# A nanobody against a DUF4031 domain-containing protein

The target was a DUF4031 domain-containing protein from Actinomycetes: MAVLIDPPSWPGPGGLLWSHLVSDGCYEELHEFARRLGVPERAFDRDHYDVPETVYGRAVLLGAEPVSSRELVRRLRAAGLRRPKFRSPAGQPPRFPAGRPPRSSGG

The starting nanobody, numbered sequentially along its chain: EVQLVESGGGLVQPGGSLRLSCAASGRTSSINLMGWFRQAPGQEREFVALIYLSNGITDYSDSAKGRFTISRDNAKNTVYLQMNSLKPEDTGVYFCAANRVAGGRKRYWGQGTQVTVSS

Modelled complex:
């Protein structure tokens, strides 16, 4: 079981680039890691947390394994933890969680 | 492999200062990031400070901002944590951590150094 993080590459709030934080073991592991990281549980979006580049280094040092976004999705699916936001009417699931980055108050 | 050795801990009075050192040895050329965590008895390790070794960018926990300064000496493969205005709540074991970007084991911890802030 591992907590995984991809490179900060998605533009989001604060003019920052953002990463996805997931577990390939269970959501409980992910929630516990996020708690230790100081990321509020409200930032959880179905199967991942969004974390900004300013938190990336802390996550890596705390124990998150850096992987590519492709590898992150592959391991999330292999663990049976992938929960896409919605299914297309054409029956094709989203390729990656499209979670919104957490919004800061007043931002 | 990488070994991390912390030093500089000790007993100080509130308001005092300590400088912690973390010396890295072994396969250090691909270490990109080093930092400090601390752990009080019965608590989990909490982030204190980090520094990116290539460009010197730093980050601090809210409790460390304004009181602690992380710095590096790349020639010695060493990072330092200057801790000023120490408070009893800073008491704990301070662990150095490092991340390597090359294959194999990527994350390393030192054994820790005790910091005790008490009158």

All structures and binding effects described here were computed, and none was measured.

## The binder face opposite target G57 and L61

The first candidate changed G to M at position 35 in CDR1, where the glycine grazed target L61. Scoring placed its predicted binding far below that of the starting design, which served as the reference. No reliable pose emerged, and methionine may have lacked room beside L61.

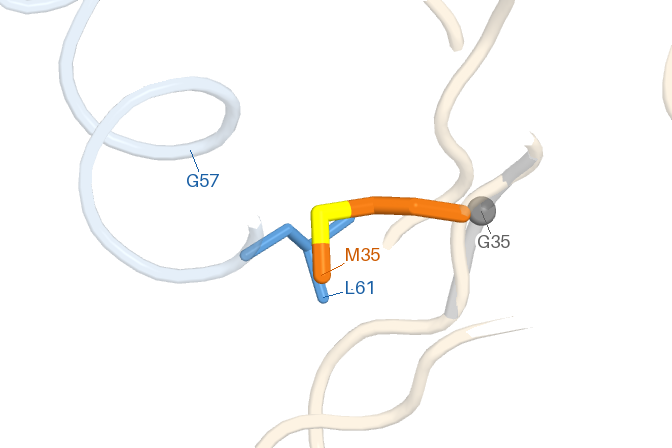
G to M at position 35, overlaid on the earlier pose, with the old residue gray, the new one orange and target G57 and L61 blue. In every panel, a dashed line is a polar contact in that particular model; only those that persist from model to model count as bonds in the text.

Next came Y to S at position 52 in CDR2, whose tyrosine brushed target Y56 and G57. Carrying it, the binder was predicted to bind less well than the reference. Serine made no lasting contact, so even the ring's light touch may have been useful.

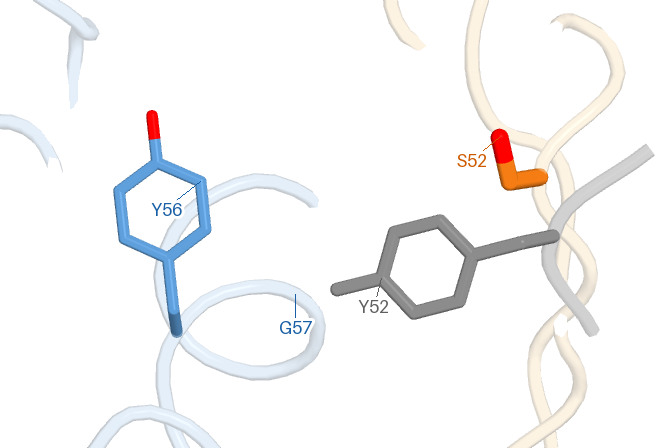
Y to S at position 52, with target Y56 and G57.

Another candidate combined N to H at position 32, Y to E at position 52 and R to K at position 100. Of the old residues, only Y52 reached the target, lightly, at Y56 and G57. Scoring suggested much poorer binding. The complex could not be modelled confidently, leaving the cause open.

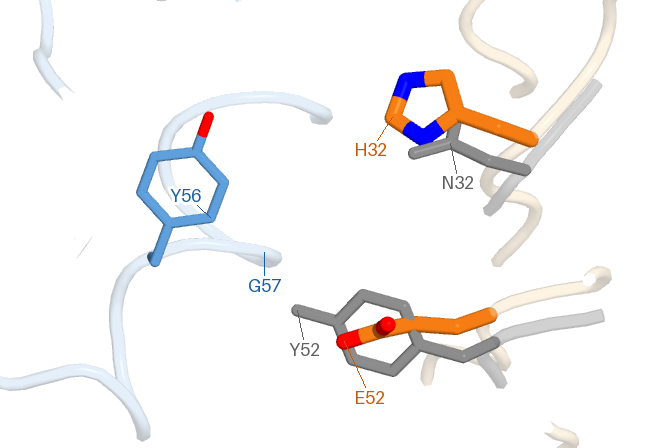
Y to E at position 52 and N to H at position 32, with target Y56 and G57.

## CDR1, CDR3 and the end of the target helix

L to I at position 33 was paired with R to S at position 107. The leucine had rested against target G57 and L61, and the arginine against L61, L62 and G63. Predicted binding came out above the reference, and this candidate took its place.

Isoleucine kept the same partners, while serine hydrogen-bonded to the target backbone at V60, L61 and G63. Binder N99 also gained a bond to the backbone of target V60, and binder W109 settled against target L62. A helix end exposes carbonyls that plausibly suited a small hydroxyl, although neither mutation was tested alone.

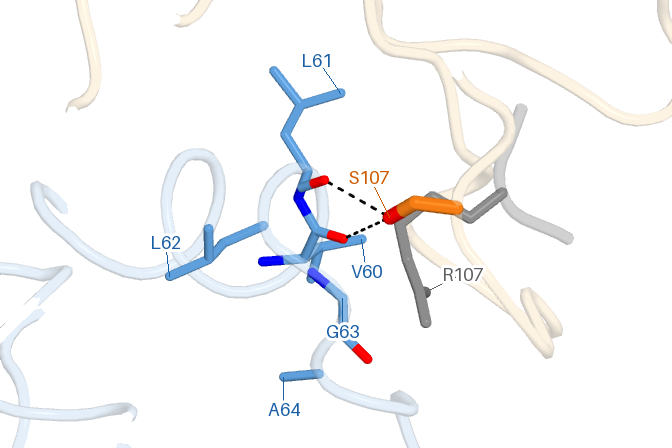
R to S at position 107, with target V60, L61, L62, G63 and A64.

Onto that design went G to F at position 35, A to I at position 97 and R to D at position 105. The glycine and alanine had skimmed target L61, and the arginine target E65. With these, the binder was severely impaired in predicted binding and had no dependable pose. Crowding around L61 or repulsion between aspartate and E65 could have been responsible.

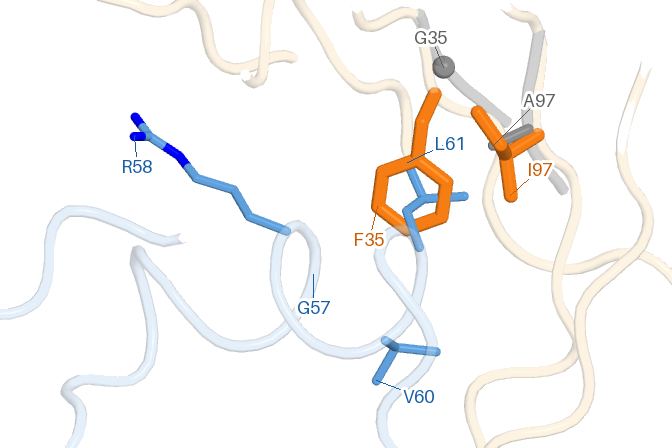
G to F at position 35 and A to I at position 97, overlaid on the earlier pose, with target G57, R58, V60 and L61.

I to K at position 33 came with G to W at position 103. The isoleucine had lain against target G57 and L61, while the glycine just reached P66. Scoring pointed to much weaker binding, with no trustworthy pose. A charge beside the target's leucine would probably be costly, though the bulky tryptophan could also have interfered.

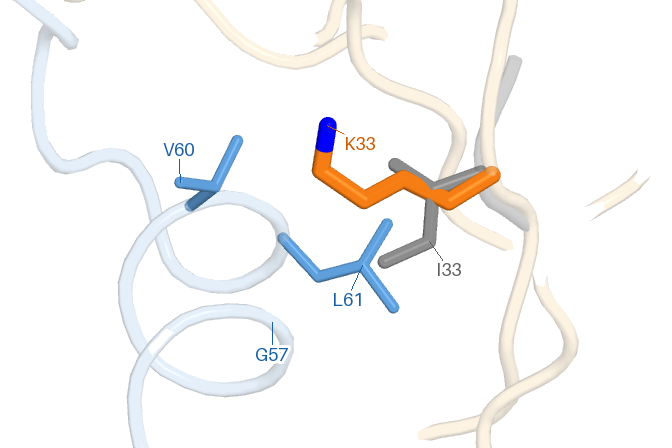
I to K at position 33, overlaid on the earlier pose, with target G57, V60 and L61.

S to F at position 107 replaced the serine that bonded to the backbone of target V60, L61 and G63. The calculation put this candidate far below the reference. Phenylalanine lay against target G63 alone, and binder W109 left target L62. New contacts from binder Y52 and A97 apparently could not compensate for a side chain unable to hydrogen-bond to the helix end.

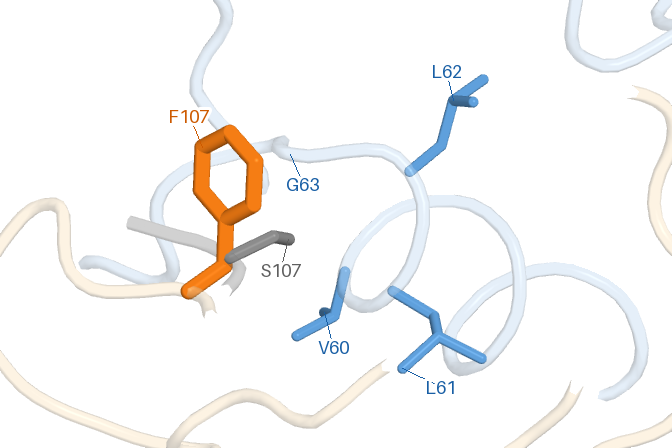
S to F at position 107, with target V60, L61, L62 and G63.

The next candidate carried L to I at position 50, N to Y at position 99 and G to R at position 103. The leucine had covered target G57, R58 and L61, the asparagine had bonded to V60, and the glycine had grazed P66. Its modelled binding was greatly impaired relative to the reference. Without a reliable pose, crowding by the larger side chains was only a guess.

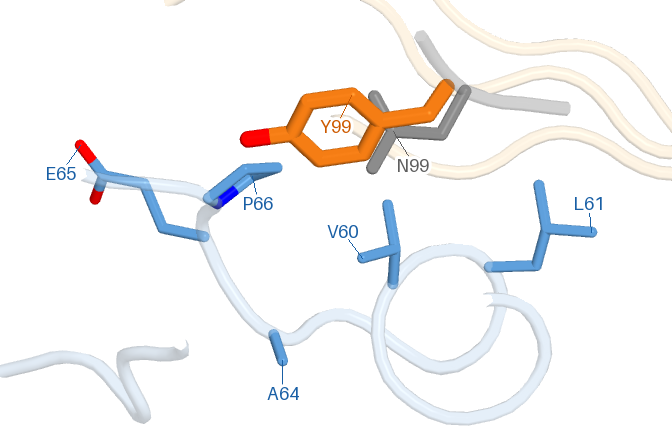
N to Y at position 99, with target V60, L61, A64, E65 and P66.

Y to M at position 52, A to P at position 98 and R to L at position 105 altered residues that lightly touched target G57, L61 and E65, respectively. Scoring suggested far poorer binding, and the binder's placement was uncertain. Proline may have distorted the strand leading into CDR3, but its effect was not isolated.

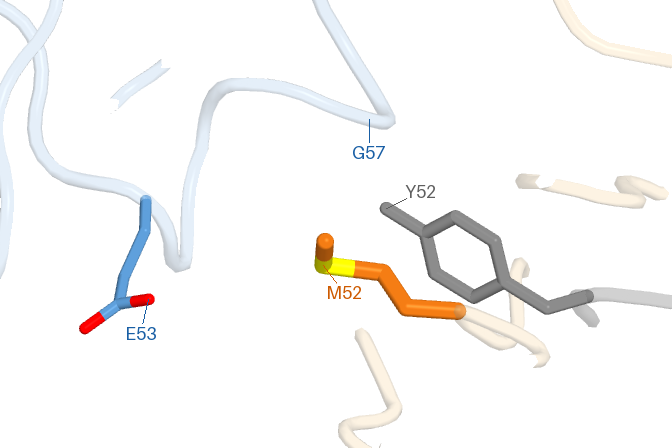
Y to M at position 52, with target E53 and G57.

## Along the target helix from Y56 to L62

M to D at position 34 was combined with D to G at position 59. The methionine had brushed target L61, and the aspartate had formed a salt bridge with target R58. Predicted binding fell far below the reference.

The bridge vanished, as did hydrogen bonds from binder Y60 and N99, although binder Y52 gained contacts. The new aspartate still only brushed L61. Position 34 usually faces the nanobody core, so a buried charge may have mattered more than the lost bridge.

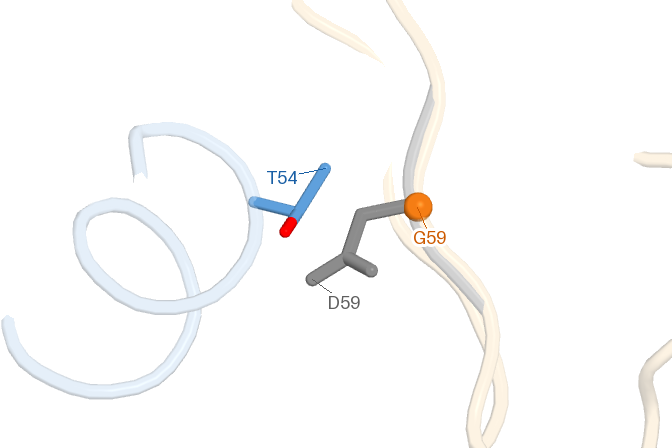
D to G at position 59, with the old binder overlaid on the new pose and target T54 drawn.

M to Y at position 34 and R to K at position 100 changed residues in marginal contact with target L61 and P66, respectively. Carrying both, the binder was impaired in computed binding. The replacements stayed marginal, but binder Y60, S107 and W109 lost contacts with target R58, G63 and L62, respectively, suggesting an indirect effect.

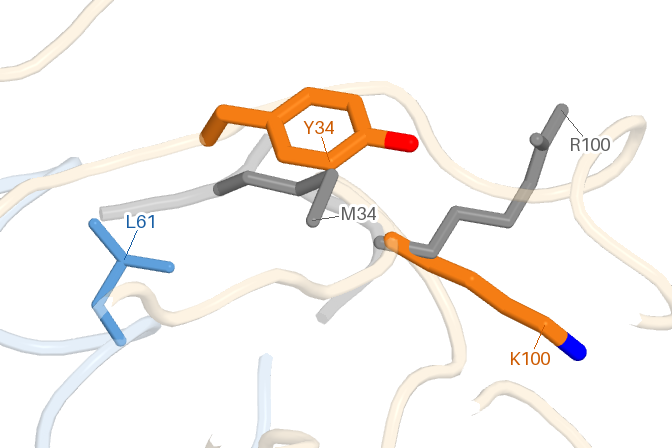
R to K at position 100 and M to Y at position 34, with target L61.

Then came Y to E at position 52, V to I at position 101 and S to R at position 107. The tyrosine had grazed target G57, the valine had leaned on Y56, and the serine had bonded to the helix end. Scoring indicated much poorer binding.

Arginine met target L61 and bonded to the backbone of L62, but isoleucine found no stable partner, and binder N99 and W109 lost interactions. Glutamate sat near target E53, where like charges may have contributed to the drop.

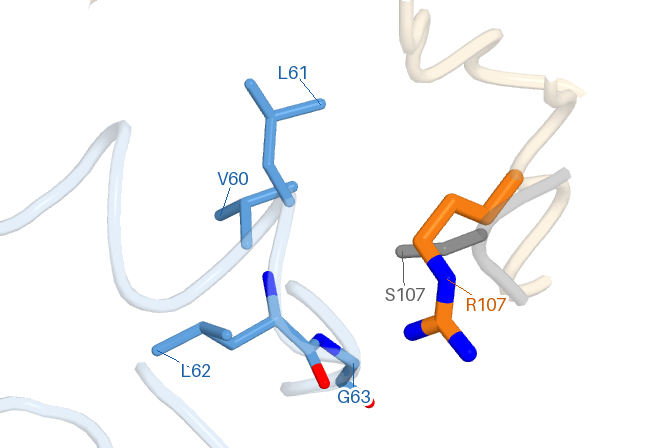
S to R at position 107, with target V60, L61, L62 and G63.

## CDR3 and the target loop from G63 to P66

I to T at position 33, R to F at position 105 and S to P at position 107 were tried together. The isoleucine had contacted target G57 and L61, the arginine had skimmed E65, and the serine had bonded to V60, L61 and G63. The prediction ranked this candidate far below the reference and gave no convincing pose. Proline cannot donate a hydrogen bond and threonine offers less nonpolar surface, so either might have hurt.

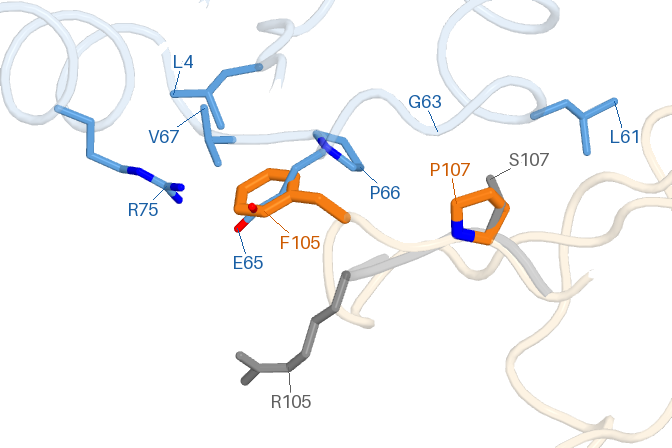
S to P at position 107 and R to F at position 105, overlaid on the earlier pose, with target L4, L61, G63, E65, P66, V67 and R75.

R to Y at position 105 changed only the arginine that skimmed target E65. With it, the binder improved in predicted binding and became the reference.

Tyrosine lay along target G63, A64, E65 and P66 and hydrogen-bonded to the backbone of V60. Binder A97 and V101 closed onto target L61 and P66, while binder S107 lost its hydrogen bonds. The ring probably suited the loop's exposed surface, with its hydroxyl taking over part of the serine's role.

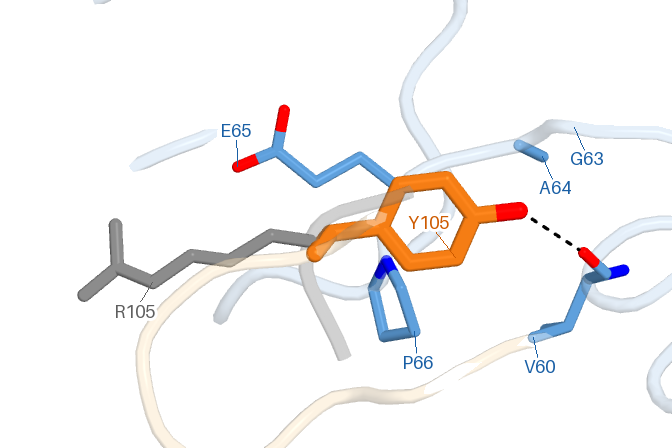
R to Y at position 105, with target V60, G63, A64, E65 and P66.

G to P at position 35, L to I at position 50 and Y to W at position 105 followed. The glycine had grazed target L61, the leucine had covered G57, R58 and L61, and the tyrosine had spanned the loop. Scoring suggested far weaker binding.

The pose shifted, with proline against target L61, isoleucine holding only R58, and tryptophan over at Y56 and G57. The salt bridge to target R35 passed from binder E44 to E46. Reshaping the surface around L61 may have displaced the binder, but no single mutation could be blamed.

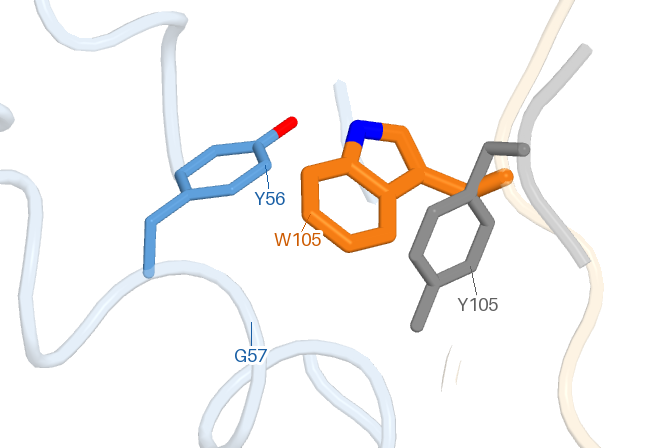
Y to W at position 105, with the old binder overlaid on the new pose and target Y56 and G57 drawn.

D to V at position 59, N to A at position 99 and S to R at position 107 made up another candidate. The aspartate had paired with target R58, the asparagine had bonded to V60, and the serine by now had no persistent contact. Scoring placed its predicted binding above the reference, and all three mutations were kept.

Valine only brushed target T54, and alanine V60 and L61. Arginine lay across target L61, L62 and G63 and bonded to the L61 backbone, while binder Y52 and Y105 gained bonds to the backbone of target G57 and A64. With tyrosine at 105, the longer arginine may have reached what serine no longer did, though the credit could not be divided.

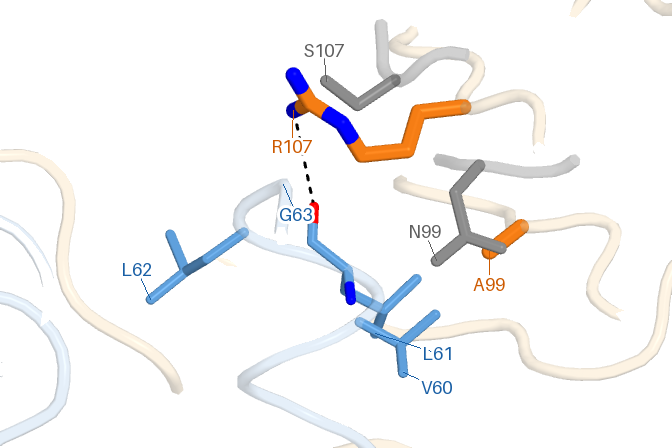
S to R at position 107 and N to A at position 99, with target V60, L61, L62 and G63.

## The whole interface

That candidate was the best overall, with a confidently modelled interface and far better predicted binding than the start. It carried I33, V59, A99 and Y105, with the original R107 restored.

Its sequence: EVQLVESGGGLVQPGGSLRLSCAASGRTSSINIMGWFRQAPGQEREFVALIYLSNGITVYSDSAKGRFTISRDNAKNTVYLQMNSLKPEDTGVYFCAAARVAGGYKRYWGQGTQVTVSS

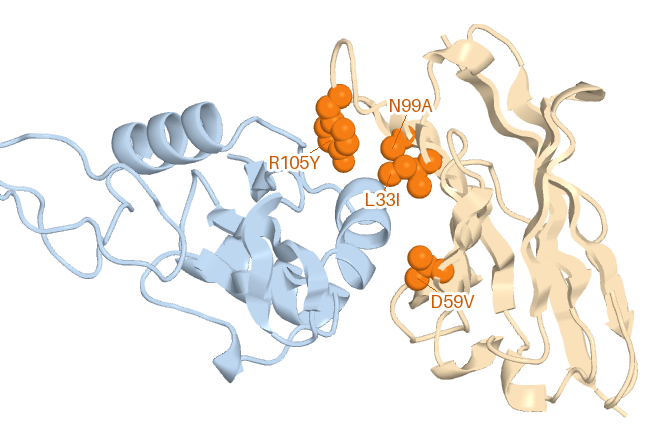
The final complex, with the target pale blue, the binder pale orange and side chains that differ from the start as orange spheres.

The predictions favored a nonpolar surface against the target helix from G57 to L62, supplied by binder I33, F37, F47 and L50. They also favored side chains that could both pack and hydrogen-bond to exposed backbone: tyrosine at 52 by target G57, tyrosine at 105 along the loop, and arginine at 107 at the helix end, where serine had served in an earlier setting. Binder V101 met target P66, and binder E44 paired with target R35 despite nearby E32. The salt bridge to target R58 was dispensable, at least in combination.

The predictions argued against replacing binder Y52, putting phenylalanine at 107, or giving up the glycine at 35. Less certainly, since these mutations came in groups, they also disfavored charges at 33 or 34 and prolines in CDR3.